Researcher: The target is a MADF domain-containing protein from Rhipicephalinae: MDVEAFLEEVRLYPFLYDKTLPNYKDKEEKMNRWDLIGVLFGLTGMQAMLKFKNVRDRWMKIVSGVESSTRSGAPGNAGKIKWPLFAIIDNILRRTPHYAEK

The starting nanobody, numbered sequentially rather than by an antibody scheme, is: QVQLQESGGGLVQAGGSLRVSCAASGRDSRNVDIAWFRQAPGKEREFLAAMFASGSTNYGDSVRGRFTISRDYAKNSVDLQLDGLRPEDTAVYYCAAFERTSVLSSNEPLQYWGQGTQVTVSS

Structure prediction before any mutation:
């Protein structure tokens, strides 16, 4: 499964993760969208939702400083984040109000 | 609305190749994700590959490295190149289009399916 493509698809539907949007509380609409996304990645809607949750949870650990953002820990340009999904998930979540508390 | 027409199925010997095509037409046919599936008798429908409207792709684990999805802009089609075919690849191959908008309408379906094209791989 191409997880970068998965996250790009989820980004198109901010109501899945942004509490400020009108349809965020619509459980039926959210699950229907997770089902549709899941079909395109060989997942059930529940599996797609859990996949996103797992990526989000790792992002939260990195931005809070619980997990190193680089595996090598080298300074300077070598200190860039090594997690390939970070740029995508960070773009999605850093601007979302309830995740962007810092 | 989106309308889908599959073509390119047939009989091929094991190890051979086929190219199946999914021609999309209708209103908003450019604003959909197109994916290929297959279903063998007595089995559940299996995801093979997706071509997102963005141009990104995704492949099912069972076919990664053997099948290639691509877009033919001249024909307005999404094609699946089937290489290294095996008897267990024998199935009806379906394309489907998936609505990308978050706005749901009770009068408009979120997904559209073709009628399928048979691929048969002889040993």
């Amino acid at each position: 499964m191409d997880v970068e493509a998965f996250l790009e698809e989820v980004r198109l539907y901010p109501f899945l993760y942004d509490k400020t949007l009108p349809n965020y509380k619509d459980k039926e609409e959210k699950m229907n969208r997770w089902d549709l996304i899941g079909v395109l990645f060989g997942l059930t809607g529940m599996q797609a939702m859990l996949k996103f949750k797992n990526v989000r949870d790792r992002w939260m650990k990195i931005v809070s400083g619980v997990e190193s953002s680089t595996r090598s820990g080298a300074p300077g340009n070598a200190g860039k984040i090594k997690w390939p999904l970070f740029a995508i998930i960070d773009n999605i979540l850093r601007r979302t109000p309830h995740y962007a508390e810092k | 609305q989106v309308q889908l027409q599959e073509s390119g199925g047939g009989l091929v010997q094991a190890g051979g190749s086929l190219r199946v095509s999914c021609a999309a037409s209708g209103r908003d046919s450019r604003n959909v994700d197109i994916a290929w599936f297959r279903q063998a008798p007595g089995k559940e429908r299996e995801f093979l590959a997706a071509m997102f409207a963005s141009g990104s792709t995704n492949y099912g684990d069972s076919v990664r490295g053997r099948f290639t999805i691509s877009r033919d802009y001249a024909k307005n089609s999404v094609d699946l190149q089937l290489d290294g075919l095996r008897p267990e690849d024998t199935a009806v191959y379906y394309c489907a289009a998936f609505e990308r908008t978050s706005v749901l309408s009770s009068n408009e379906p979120l997904q559209y399916w073709g009628q399928g094209t048979q691929v048969t791989v002889s040993s």

Modeller: All structures and binding effects here, however plausible, are computed predictions rather than measurements.

Researcher: What does N58S, in the binder's CDR2, do?

Modeller: It is predicted to bind worse than the start. Serine is a shorter polar side chain, but neither design has a reliable placement on the target, so contacts cannot explain the drop.

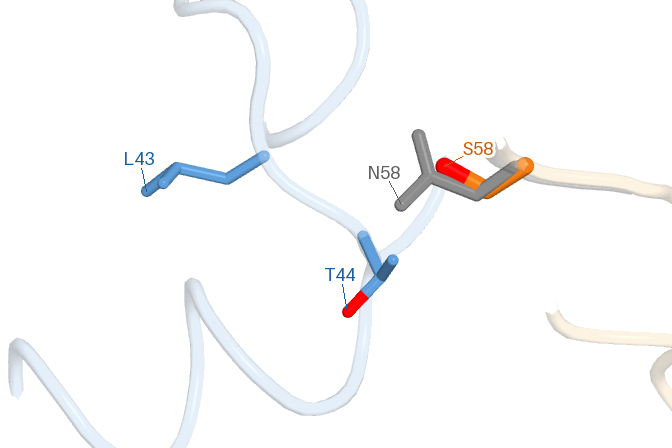
N58S near target L43 and T44, with the old binder overlaid on the new pose, the old side chain gray, the new orange and target residues blue. In every panel, a dashed line is a polar contact in that particular model; the discussion ignores those that don't recur across predictions.

Researcher: And D33L+R100P, in CDR1 and CDR3?

Modeller: That variant ranks lower than the start. Two charges disappear and proline restricts the backbone, but the binding geometry is uncertain and neither mutation can be blamed individually.

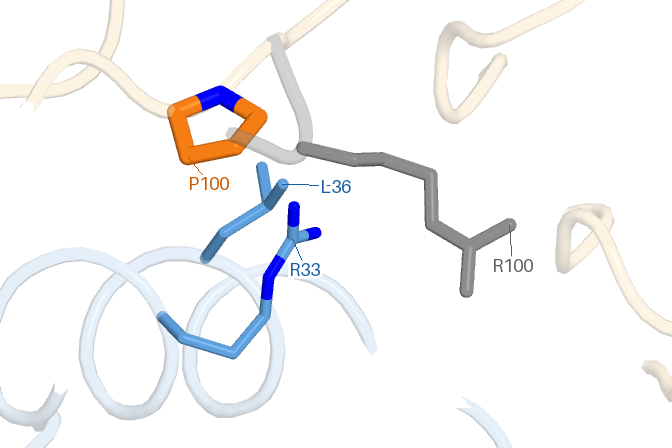
R100P in overlay, with target R33 and L36.

Researcher: What about F52W+S56A+Y59W in CDR2, together with S102G in CDR3?

Modeller: It is a poorer predicted binder than the start. Two aromatic side chains grow and two serines lose their hydroxyls, with no dependable interface to show which change matters.

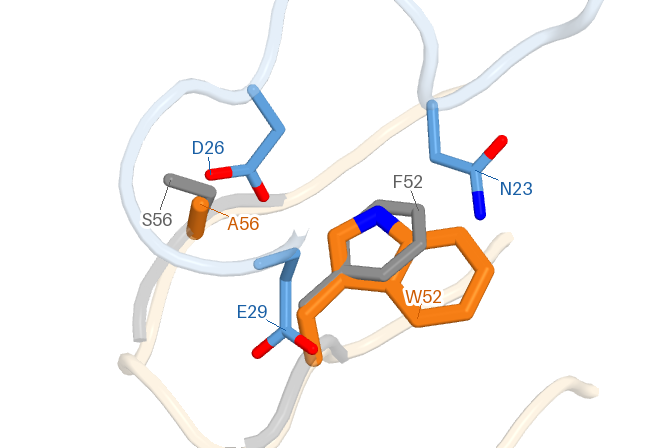
F52W and S56A in overlay, with target N23, D26 and E29.

Researcher: How does T57A+N58S+E99D+T101N fare across those same loops?

Modeller: It ranks lower, so the start remains the running best. These are modest changes in size and polarity that preserve charge, and how the binder docks stays unresolved.

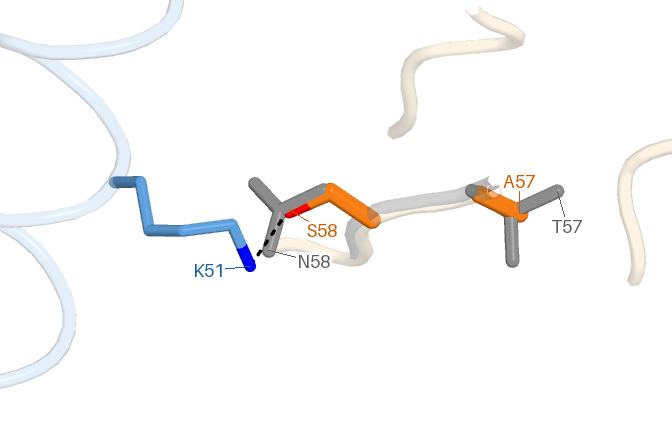
N58S and T57A in overlay, with target K51.

Researcher: What happens with F52L+S102R?

Modeller: Predicted binding is about the same, so neither mutation is kept. Unlike the start, though, this variant has a credible placement. Binder L52 rests against the hydrophobic target residues L40 and F41, while binder R102 only grazes target L12.

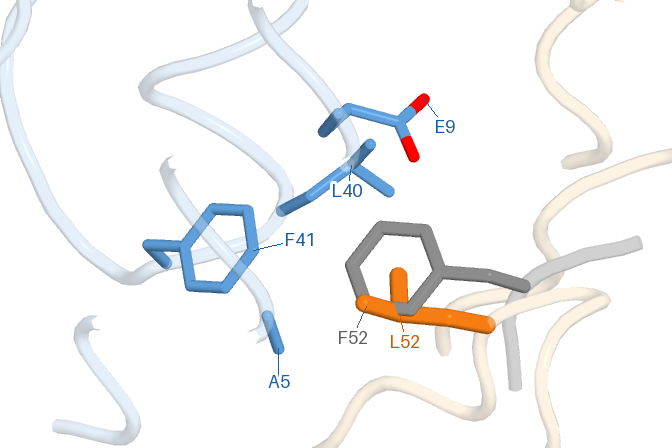
F52L with target A5, E9, L40 and F41.

Researcher: And F52L alone?

Modeller: It ranks about level with the start, which stays the running best. Exchanging the aromatic ring for a smaller aliphatic side chain is not enough by itself to settle the binder's position.

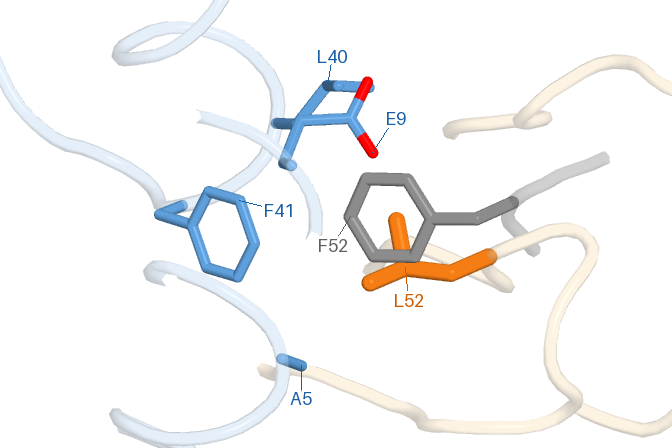
F52L alone, with target A5, E9, L40 and F41.

Researcher: What does F52W+N58P do to CDR2?

Modeller: The pair is predicted to bind worse. Tryptophan adds bulk and proline removes a backbone hydrogen-bond donor. Either might disturb the loop, but there are no trustworthy contacts to check.

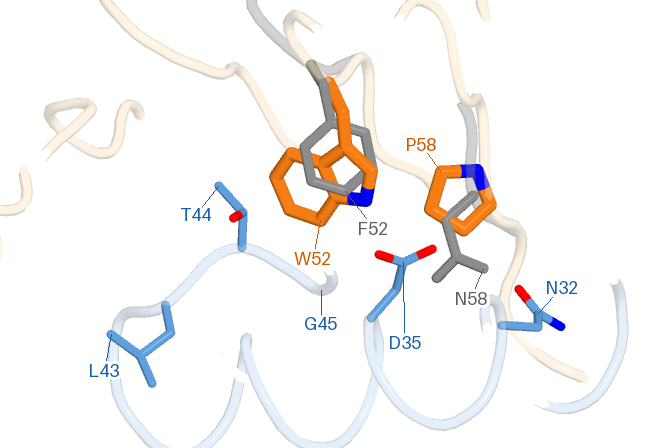
F52W and N58P in overlay, with target N32, D35, L43, T44 and G45.

Researcher: How about N58F+F98H?

Modeller: This ranks lower than the start. CDR2 gains a hydrophobic ring and CDR3 takes a more polar one, with the docking too uncertain to suggest a cause.

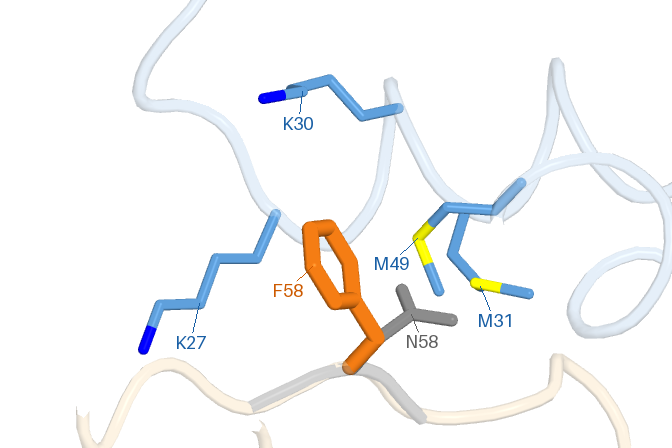
N58F in overlay, with target K27, K30, M31 and M49.

Researcher: And F52L+N58S+F98V+L110I, spanning CDR2 and CDR3?

Modeller: The result is a poorer predicted binder. Most of these side chains shrink, and no clear interface emerges. N58S also ranks lower alone, so it may contribute.

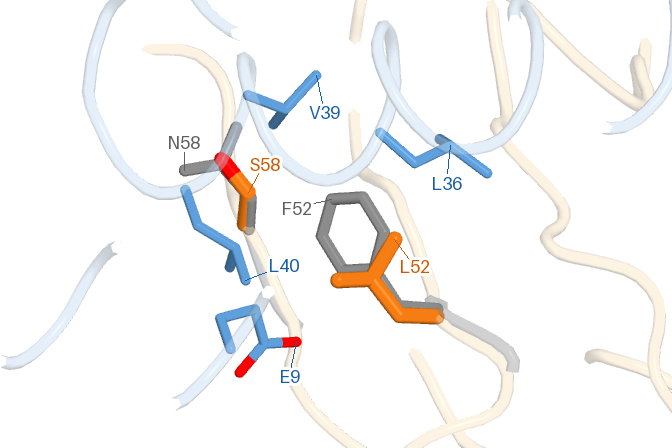
F52L and N58S in overlay, with target E9, L36, V39 and L40.

Researcher: What if CDR3 takes a negative charge through S102D?

Modeller: It is predicted to bind worse than the start. Repulsion from the target's acidic residues is conceivable, but the placement is too doubtful to support that.

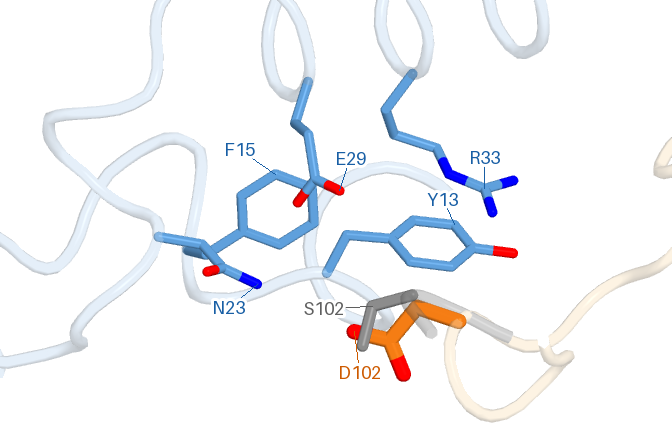
S102D with target Y13, F15, N23, E29 and R33.

Researcher: What does N58L give?

Modeller: A design that ranks lower than the start. Leucine is close to asparagine in size but lacks its hydrogen-bonding amide. Neither design offers reliable contacts to show whether that is the reason.

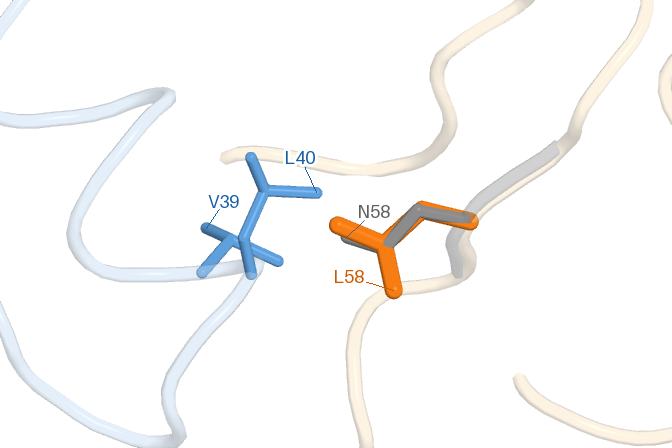
N58L in overlay, with target V39 and L40.

Researcher: And A50I+N58F+R100S+S102W?

Modeller: It is a poorer predicted binder, leaving the start in place. CDR2 and CDR3 become more hydrophobic without acquiring a well-defined site, and the individual effects cannot be separated.

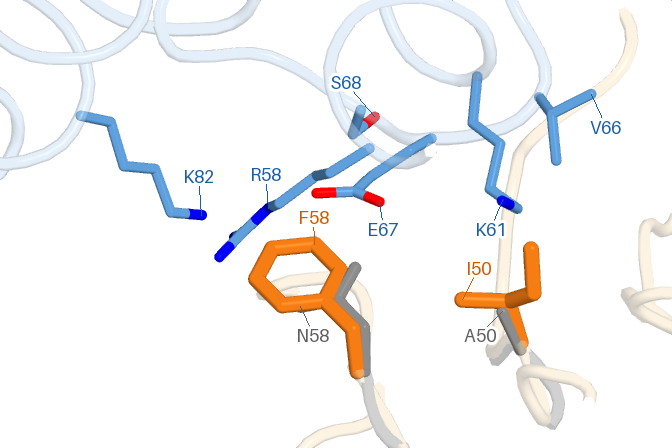
N58F and A50I in overlay, with target R58, K61, V66, E67, S68 and K82.

Researcher: How does F52L+S56R, both in CDR2, compare?

Modeller: It is predicted to bind better and becomes the running best. Where the start has no settled interface, binder L52 now lies against target L40. Binder R56 forms salt bridges with target D2, E4 and E8 and leans on A5.

Since F52L alone changes little, the gain points to S56R, at least alongside L52. Arginine's long, positively charged side chain plausibly suits the acidic cluster at the target's N-terminus, offering reach and charge that serine lacks.

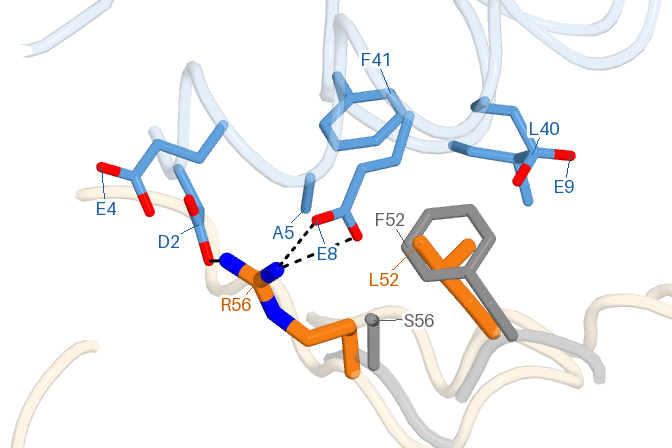
F52L and S56R with target D2, E4, A5, E8, E9, L40 and F41.

Researcher: On that background, what does N58T do?

Modeller: It ranks lower than the running best and is dropped. Binder N58 hydrogen-bonds to the backbone of target D2 and L40 and sits against F41, whereas the threonine variant has no reliable placement. Threonine's branching close to the backbone may fit this spot poorly.

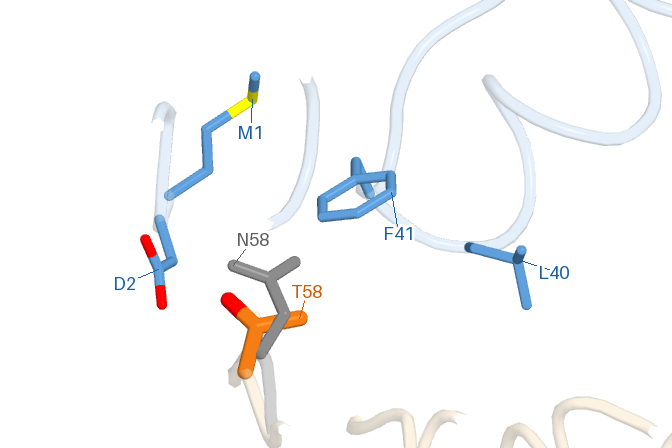
N58T laid onto the earlier design's pose, with target M1, D2, L40 and F41.

Researcher: What about adding D33L, in CDR1, to F52L+S56R?

Modeller: That is predicted to bind far better, and it is carried forward. Binder D33 contacts target L40 but puts a negative charge close to target E9. Leucine makes only glancing contact with either. Elsewhere, binder L52 gains packing against target F41, binder A53 a backbone hydrogen bond to target E9, and binder S54 contact with target E8.

The likely benefit is relief of repulsion, letting CDR2 settle against the helix. The same mutation ranks lower in D33L+R100P, so it may need the new CDR2 residues, or the proline may mask its effect.

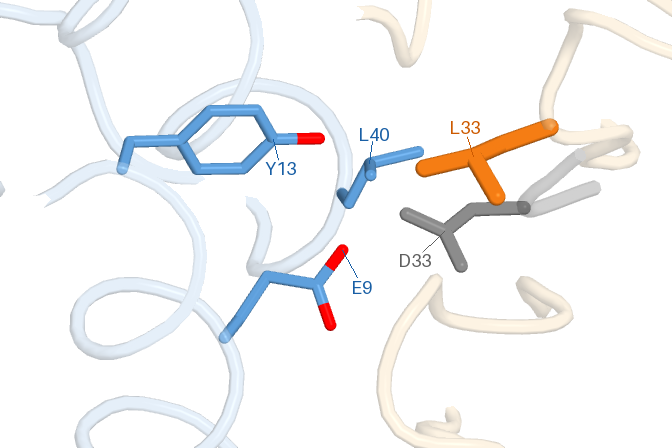
D33L with target E9, Y13 and L40.

Researcher: And A53M+N58S+F98I+L104G on top of that?

Modeller: This variant ranks higher and becomes the running best. In CDR2, M53 keeps the backbone hydrogen bond to target E9 and adds hydrophobic contact with target L12. Binder S58 retains the bond to target L40's backbone and the contact with F41, but loses the bond to D2.

In CDR3, F98 touches target L36, V39 and L40, while I98 reaches only L36. Binder L104 lies against target E29, N32, R33 and L36, with a backbone hydrogen bond to E29, while G104 merely brushes N32 and L36. Binder E99 and R100 lose backbone hydrogen bonds to target R33 and Y13, respectively.

In the framework, F37 loses contact with target V39, but F47 meets target F41, D61 hydrogen-bonds to the backbone of target M1, and R64 rests on that methionine. The interface seems to shift toward CDR2 and the framework, though no single mutation can take the credit.

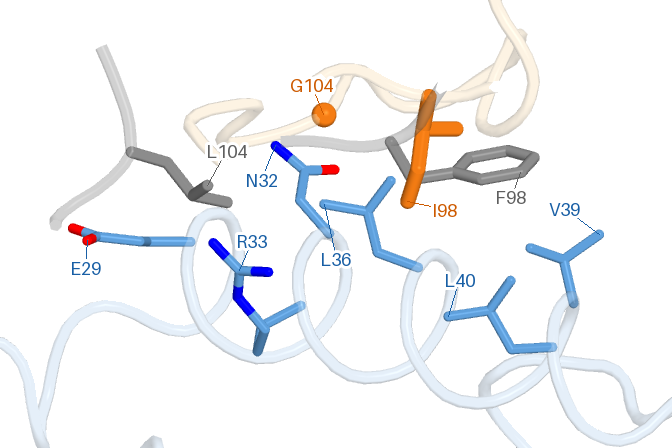
F98I and L104G with target E29, N32, R33, L36, V39 and L40.

Researcher: Which design is best overall?

Modeller: D33L+F52L+A53M+S56R+N58S+F98I+L104G, a far better predicted binder than the start, with a confidently modelled interface: QVQLQESGGGLVQAGGSLRVSCAASGRDSRNVLIAWFRQAPGKEREFLAAMLMSGRTSYGDSVRGRFTISRDYAKNSVDLQLDGLRPEDTAVYYCAAIERTSVGSSNEPLQYWGQGTQVTVSS

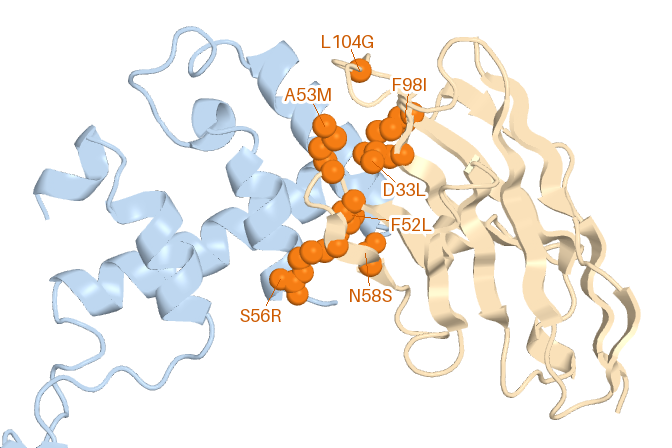
The whole final complex, with the target pale blue, the binder pale orange and side chains that differ from the start as orange spheres.

Researcher: What does this target want from a binder?

Modeller: Most clearly, the predictions favor matching its acidic surface, with arginine at binder position 56 and an uncharged residue such as leucine at 33, beside target E9. In the final model, R56 keeps its salt bridge to target D2 and lies along E4, A5 and E8.

They also favor hydrophobic cover for target L36, V39, L40 and F41, supplied by binder F47, A50, L52, I98, P109 and L110, with M53 reaching target L12. Small polar residues add hydrogen bonds: binder S54 to target E9, S58 to target L40's backbone, and S102, through its backbone, to target R33.

The predictions argue against a negative charge near target E9, and against threonine at binder position 58. Serine there ranks lower alone and is kept only in combination. In the starting background, aspartate at 102, leucine at 58 and every combination introducing tryptophan or proline also rank lower, although contacts do not explain why.